# Nanobody substitutions against the toxin RelE

The target is the addiction module toxin RelE from Hyphomicrobiales.

Target sequence: MPRLVLSRQAARFLEALPTKQARQIAEKIAALAENPDAPASEPLRGYAPMRRLKAGEFRIVFVVEQDVLEIRLIGKRNDDEIYKALARALRK

Starting nanobody, numbered sequentially along the chain: QVQLVESGGGLVQAGGSLRLSCAASGRTSDKYSVGWFRQAPGKEREIVGAINVLFNLTYYADSVRGRVTISRDYAQNTVYLQMNSLKPEDTAVYYCAAARLAGWDYGRFEKIARYWGQGTQVTVSS

Computed backbone of the complex, before any changes:
């Protein structure tokens, strides 16, 4: 299984959620860690090699390189907010 | 605040087993990671393993080579370290530590752990 790494933003997002919603997201991430090549995710448009996974009303942006699964961002299904957060993170 | 109390340490013969407990009190949730560390006299503190309870994922250091298991009791808000096939080199003070969810990467866990227990002595005789 790859090593799981959460970005600061992803961790803060999960910490702020009610436990039930955080578990919903965590179950999807754990399943992804067991099978990172599974076709449930899709490329994140314009941000290769990043991929996006749906978890109910939430979206999980991640990358898998070598033996690391890095969760870069977690947000709601508002695509504009996901891209705004990515642009901020990449400039820094 | 979270307070951590280790228990279950003691003297055991080589080849024996011991279960350590890390009981948490105060404001706790599934969004904490708990790590087990040990420090032998004159040596640097080293990670033994960790559990991220939200993801139900565990990590173990190579030095314990499949001899330890970390588990959680939801009802008791307690994390356990089961150690088997103990060797004299396992003699150390064992600490549990807790970090917010962001600190679950084991390589950074010690730096970002916010709460530490006082430790419990494990002594393995030959």
């Amino acid at each position: 299984m790859p090593r799981l790494v959460l970005s600061r933003q992803a961790a803060r997002f999960l910490e702020a959620l009610p436990t039930k919603q955080a578990r919903q997201i965590a179950e999807k991430i754990a399943a992804l860690a067991e099978n990172p090549d599974a076709p449930a995710s899709e490329p994140l448009r314009g941000y290769a090699p990043m991929r996006r996974l749906k978890a109910g009303e939430f979206r999980i942006v991640f990358v898998v390189e070598q033996d690391v699964l890095e969760i870069r961002l977690i947000g709601k299904r508002n695509d504009d907010e996901i891209y705004k957060a990515l642009a901020r993170a990449l400039r820094k | 605040q979270v307070q951590l109390v280790e228990s279950g340490g003691g003297l055991v013969q080589a080849g024996g087993s011991l279960r350590l407990s890390c009981a948490a009190s105060g404001r706790t949730s599934d969004k904490y990671s708990v790590g087990w560390f040990r420090q032998a006299p004159g040596k640097e503190r080293e990670i033994v393993g960790a559990i991220n309870v939200l993801f139900n994922l565990t990590y173990y250091a190579d030095s314990v080579r499949g001899r330890v298991t970390i588990s959680r009791d939801y009802a008791q808000n307690t994390v356990y370290l089961q150690m088997n096939s103990l060797k004299p080199e396992d003699t150390a003070v064992y600490y549990c530590a807790a970090a917010r969810l962001a600190g679950w990467d084991y390589g950074r866990f010690e730096k970002i752990a916010r709460y530490w227990g006082q430790g419990t002595q494990v002594t393995v005789s030959s």

All structures and outcomes here are computed, and none is confirmed by experiment.

## Around target Glu15

Problem: Binder Leu101 contacts target Leu6, Leu14 and Glu15, while binder Trp104 rests on target Leu4 and Leu6 and hydrogen-bonds to Leu4's backbone. If I change leucine 101 to asparagine and tryptophan 104 to methionine, does predicted binding go down?

Solution: No, it goes up, and this mutant becomes the working design. Asn101 only grazes Glu15, Met104 lies against Leu4, and binder Phe55, Arg100 and Ala102 gain contacts. The smaller side chains may let CDR3 settle differently, though neither can take the credit yet.

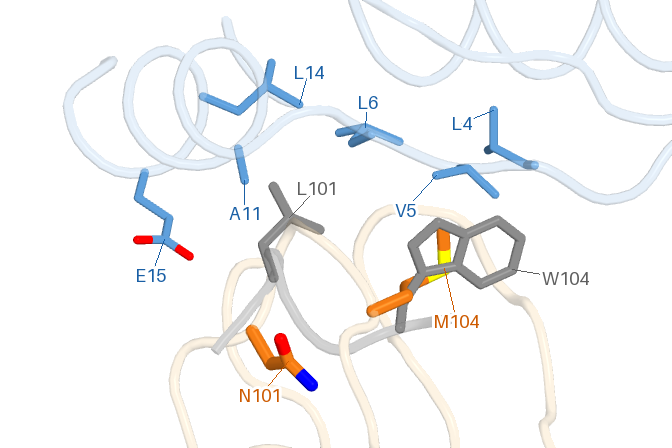
Leucine 101 to asparagine and tryptophan 104 to methionine near target Leu4, Leu6 and Glu15, with old side chains gray, new ones orange and target residues blue. Only one of the repeated predictions is pictured each time, with dashes for its possible hydrogen bonds; the discussion ignores those that don't recur across predictions.

Problem: Binder Asp30 touches target Thr19 and forms a salt bridge with Arg23; binder Gly103 brushes target Leu6, Ala11 and Glu15. With aspartate 30 to glutamate and glycine 103 to aspartate, is tighter binding predicted?

Solution: No, weaker. Glu30 keeps both contacts, and Asp103 meets target Ala11 and pairs with Arg8. Losing glycine's flexibility may outweigh the new salt bridge, but either substitution could be responsible.

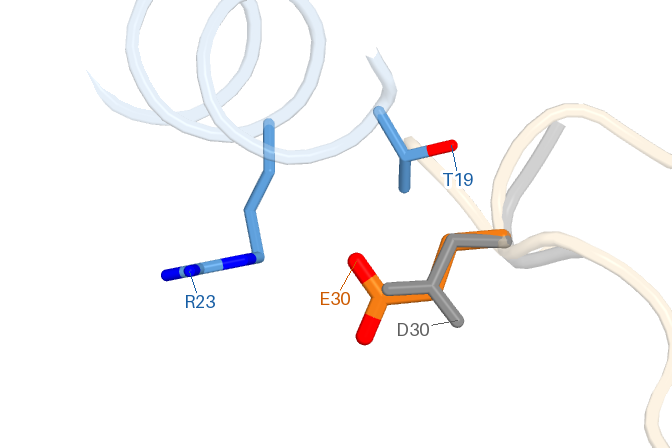
Aspartate 30 to glutamate beside target Thr19 and Arg23.

Problem: Binder Asn101 only grazes target Glu15. Does asparagine 101 to leucine strengthen, weaken or preserve predicted binding?

Solution: It strengthens it, giving a new working design. Leu101 also makes little contact, but binder Arg108 now lies against target Arg12 and forms a salt bridge with Glu15, suggesting an effect on loop shape. Met104, now the only difference from the start, is a predicted gain on its own.

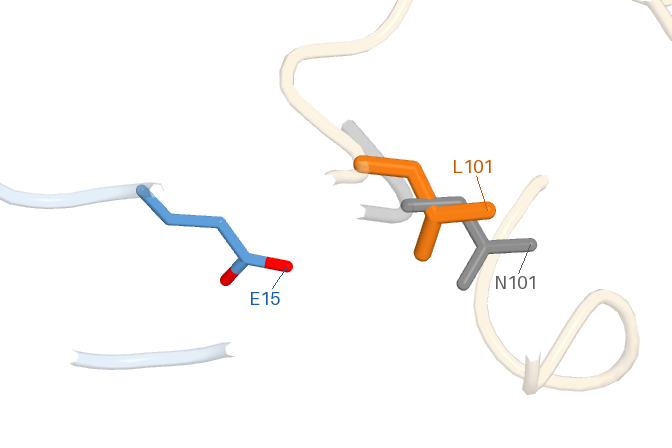
Asparagine 101 to leucine near target Glu15.

Problem: Binder Ala102 nestles against target Ala11, Leu14 and Glu15, its backbone hydrogen-bonded to Glu15. Is the interaction likely to be reinforced by alanine 102 to methionine?

Solution: No, likely undermined. The nanobody shifts, Met102 just skims target Leu6, and binder Arg108 loses its partners despite new contacts elsewhere. The space probably suits only a small side chain.

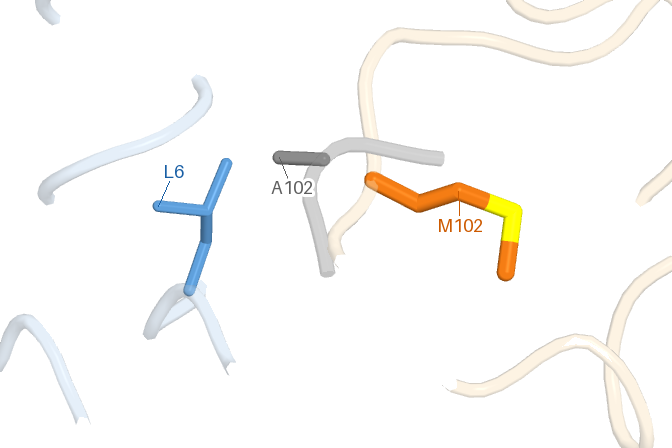
Alanine 102 to methionine near target Leu6, with the old binder superposed on the new pose.

## Around target Leu4 and Leu6

Problem: Binder Leu57 rests on target Leu4, and binder Gly103 brushes target Leu6, Ala11 and Glu15. What is the predicted outcome of leucine 57 to valine with glycine 103 to glutamate?

Solution: A large reduction. Neither new residue holds a contact, and binder Ala102 loses target Leu14 and Glu15. Valine may be too short, and glutamate may disturb CDR3.

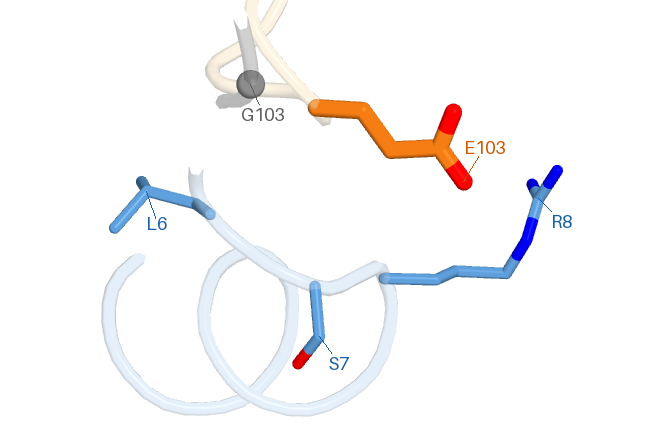
Glycine 103 to glutamate near target Leu6, Ser7 and Arg8, with the old binder superposed on the new pose.

Problem: Binder Leu57 contacts target Leu4. Is leucine 57 to isoleucine, by itself, predicted to be neutral?

Solution: No, it is strongly detrimental. Ile57 still reaches Leu4, but binder Ala102 loses target Ala11 and Leu14. Isoleucine, like valine, branches next to the backbone, which may alter how the nanobody sits.

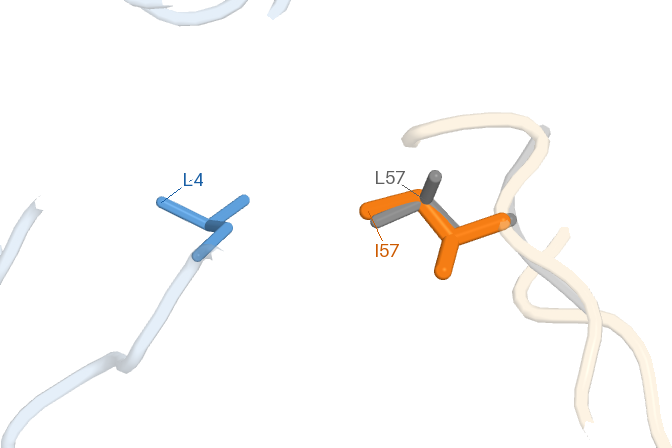
Leucine 57 to isoleucine beside target Leu4.

Problem: Binder Phe55 fills a hydrophobic patch of target Leu4, Leu6, Leu14, Ala26 and Ile29. If I change phenylalanine 55 to tryptophan, does predicted binding go down?

Solution: Yes, it drops sharply, and the mutant cannot be placed reliably on the target. The larger ring probably overfills the patch.

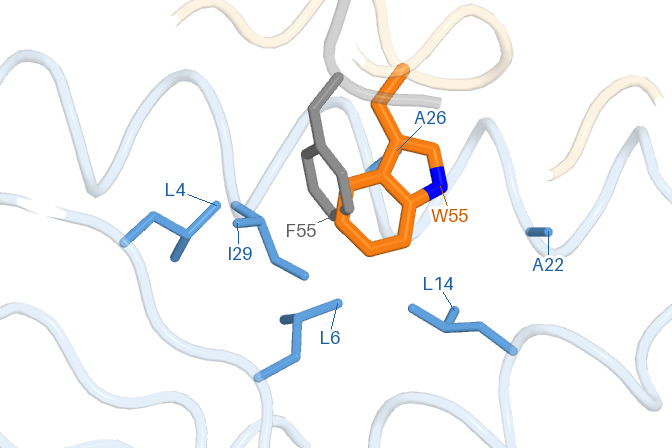
Phenylalanine 55 to tryptophan among target Leu4, Leu6, Leu14, Ala26 and Ile29.

Problem: Binder Gly103 lightly touches target Leu6, Ala11 and Glu15. Is the glycine 103 to asparagine mutant predicted to bind more tightly than the working design?

Solution: No, binding is predicted to weaken, although Asn103 contacts Ala11. Every mutant replacing this glycine fares worse, charged or not, so the loop may need its flexibility or small size.

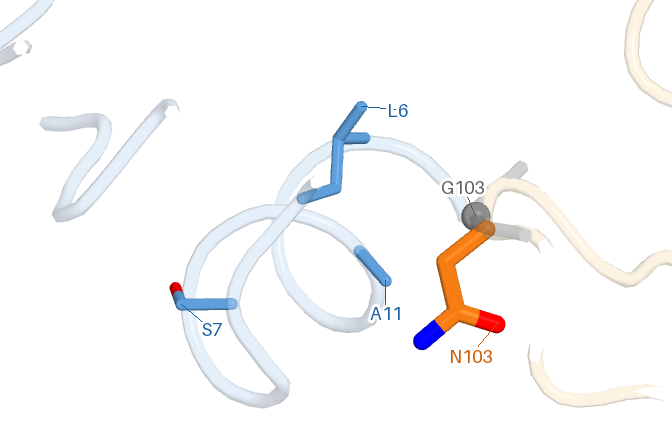
Glycine 103 to asparagine near target Leu6, Ser7 and Ala11.

## The target helices and neighbouring patch

Problem: Binder Ser29 skims target Arg23. What is your estimate of the effect of serine 29 to phenylalanine?

Solution: It weakens binding, by this estimate. Phe29 finds no lasting partner. Binder Tyr74 and Arg100 gain contacts, but Ala102 lets go of target Leu14 and Glu15, so bulk at this edge may tilt the nanobody.

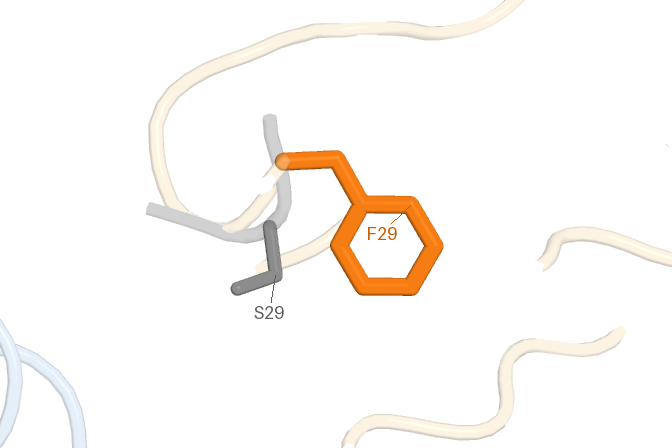
Serine 29 to phenylalanine, with the old binder superposed on the new pose and no target residue close enough to draw.

Problem: Binder Phe55 occupies the hydrophobic patch, and binder Arg108 pairs with target Glu15 beside the like-charged Arg12. Are phenylalanine 55 to isoleucine and arginine 108 to tryptophan likely to reinforce the interaction?

Solution: No, they likely undermine it severely, leaving the binding position uncertain. Losing either the ring's packing or the salt bridge could explain this.

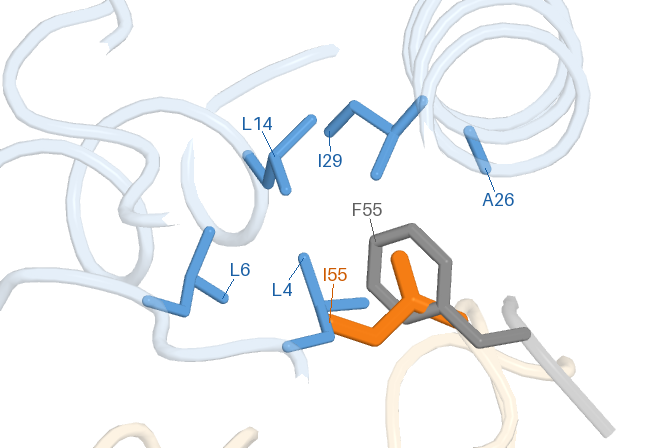
Phenylalanine 55 to isoleucine among target Leu4, Leu6, Leu14, Ala26 and Ile29.

Problem: Binder Phe55 is surrounded by nonpolar target side chains. What is the predicted outcome of phenylalanine 55 to lysine?

Solution: A large reduction, with no dependable model of the complex. Lysine lacks the ring's shape, and burying its charge among leucines is probably costly.

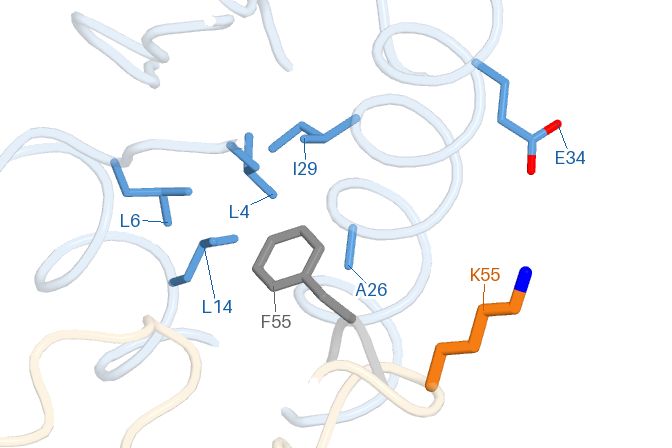
Phenylalanine 55 to lysine near target Leu4, Leu6, Ile29 and Glu34, with the mutant superposed on the earlier pose.

Problem: Binder Asp30 now contacts target Thr19, and binder Arg108 meets target Arg12 and Glu15. Is aspartate 30 to glutamate with arginine 108 to tyrosine a neutral change?

Solution: No, it is predicted to be very detrimental. Glu30 keeps Thr19 and adds a salt bridge to target Arg23, while Tyr108 holds no contact. The lost pairing with Glu15 is a plausible cause, though Glu30 is never tested alone.

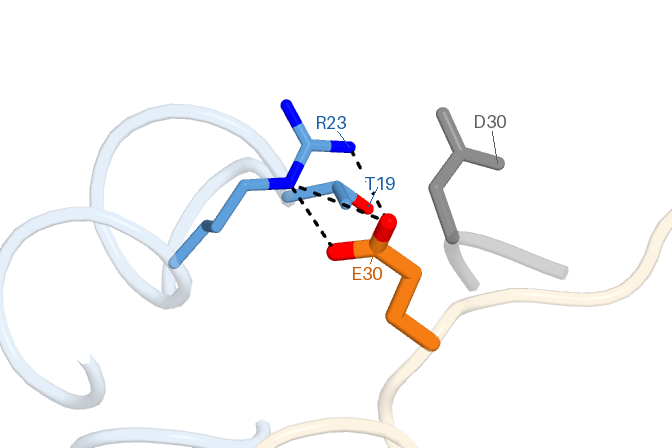
Aspartate 30 to glutamate beside target Thr19 and Arg23.

Problem: Binder Ala102 sits against target Ala11, Leu14 and Glu15. If I change alanine 102 to isoleucine, does predicted binding go down?

Solution: Yes, steeply. Ile102 keeps Leu14, Glu15 and the backbone hydrogen bond but loses Ala11, and binder Arg108 stops packing against target Arg12. As with methionine, extra bulk seems to fit poorly.

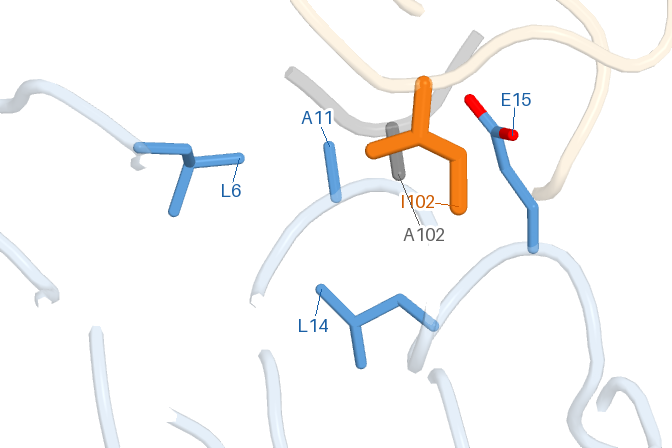
Alanine 102 to isoleucine among target Leu6, Ala11, Leu14 and Glu15.

## Across the face from target Arg12 to Arg23

Problem: Binder Lys31 makes only glancing contact with target Thr19. Is the lysine 31 to isoleucine mutant predicted to bind more tightly?

Solution: Yes, and it becomes the working design. The backbones of binder Ile31 and Ser29 now hydrogen-bond to target Arg23. Removing a positive charge may let CDR1 approach that arginine.

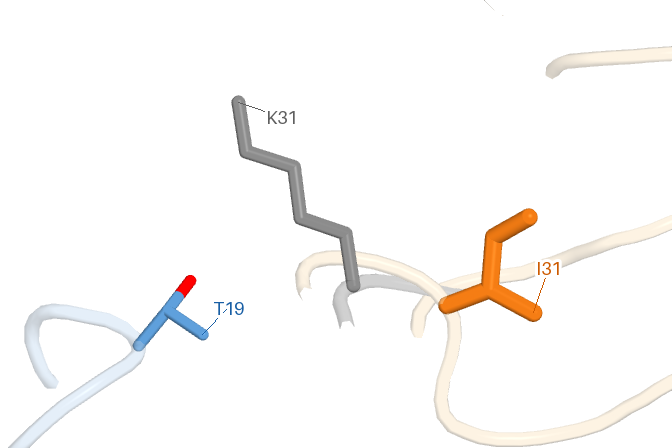
Lysine 31 to isoleucine near target Thr19.

Problem: Binder Tyr32 brushes target Leu14, Glu15, Leu17, Thr19, Ala22 and Arg23; binder Leu54 rests on Arg23 and Ala26. Do tyrosine 32 to tryptophan and leucine 54 to isoleucine strengthen, weaken or preserve binding?

Solution: They weaken it greatly, by this estimate. Trp32 presses on Leu14 and Ala22, Ile54 loses Ala26, and both CDR1 backbone bonds to Arg23 disappear. Either substitution might displace the loop.

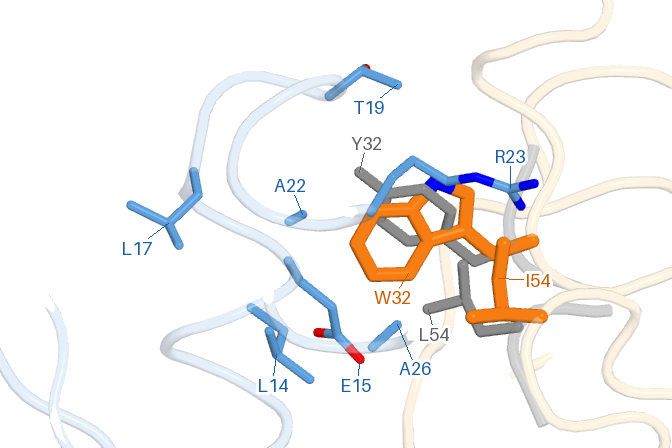
Tyrosine 32 to tryptophan and leucine 54 to isoleucine near target Leu14, Ala22, Arg23 and Ala26.

Problem: Binder Phe55 contacts target Leu4, Leu6, Ala26 and Ile29, and binder Ala102 contacts target Ala11, Leu14 and Glu15. Are phenylalanine 55 to isoleucine and alanine 102 to aspartate likely to reinforce the interaction?

Solution: No, they likely undermine it badly, and no trustworthy placement emerges. Isoleucine may underfill the patch, and aspartate may repel Glu15; the two effects cannot be separated.

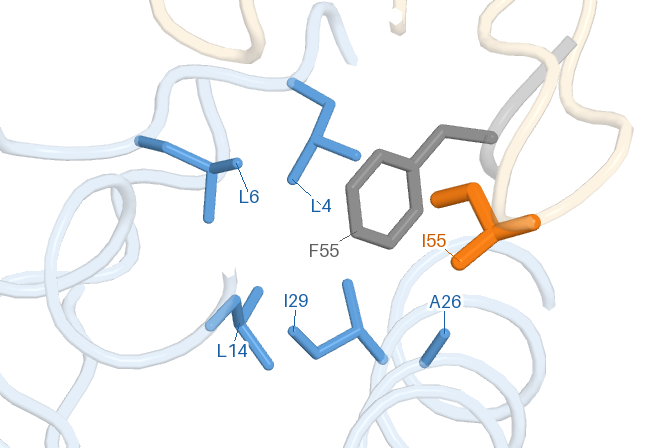
Phenylalanine 55 to isoleucine among target Leu4, Leu6, Leu14, Ala26 and Ile29.

Problem: Binder Arg108 lies along target Arg12 and pairs with Glu15. What is the predicted outcome of arginine 108 to tryptophan alone?

Solution: A large reduction. Trp108 merely grazes target Arg8, and the CDR1 backbone bonds to target Arg23 vanish too. The salt bridge probably helps hold the whole nanobody in position.

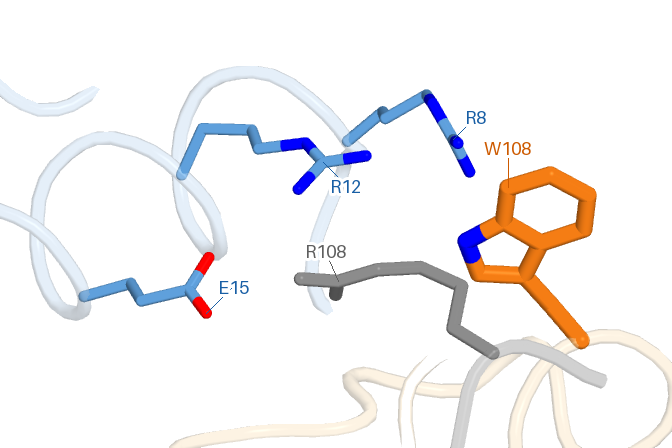
Arginine 108 to tryptophan near target Arg8, Arg12 and Glu15.

## What RelE wants from a binder

The best design carries tryptophan 104 to methionine and lysine 31 to isoleucine. It is predicted to bind far better than the start, with a confidently modelled interface.

Final sequence: QVQLVESGGGLVQAGGSLRLSCAASGRTSDIYSVGWFRQAPGKEREIVGAINVLFNLTYYADSVRGRVTISRDYAQNTVYLQMNSLKPEDTAVYYCAAARLAGMDYGRFEKIARYWGQGTQVTVSS

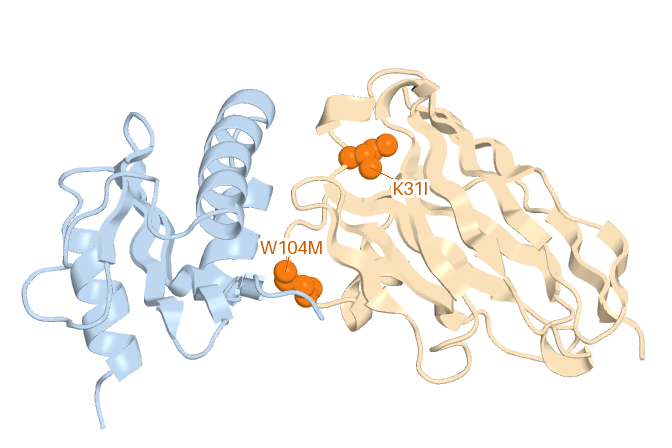
The final complex, with the target pale blue, the binder pale orange and side chains that differ from the start as orange spheres.

The predictions favor a phenylalanine at binder position 55, set among target Leu4, Leu6, Ala26 and Ile29. Around it, binder Leu54, Leu57 and the flexible Met104 extend the hydrophobic contact. Near target Glu15, they favor Leu101 over asparagine, a small Ala102, a glycine at 103 and Arg108 for the salt bridge, while binder Arg100 hydrogen-bonds to the nearby target backbone and Thr19. In CDR1, they favor a small Ser29 and an uncharged Ile31, whose backbones bond to target Arg23.

They disfavor replacing binder Phe55, adding bulk at 29, 102 or 103, branching next to the backbone at 57, and putting an aromatic ring at 108. A new contact is worth little here if it comes at the cost of those already holding the binder in place.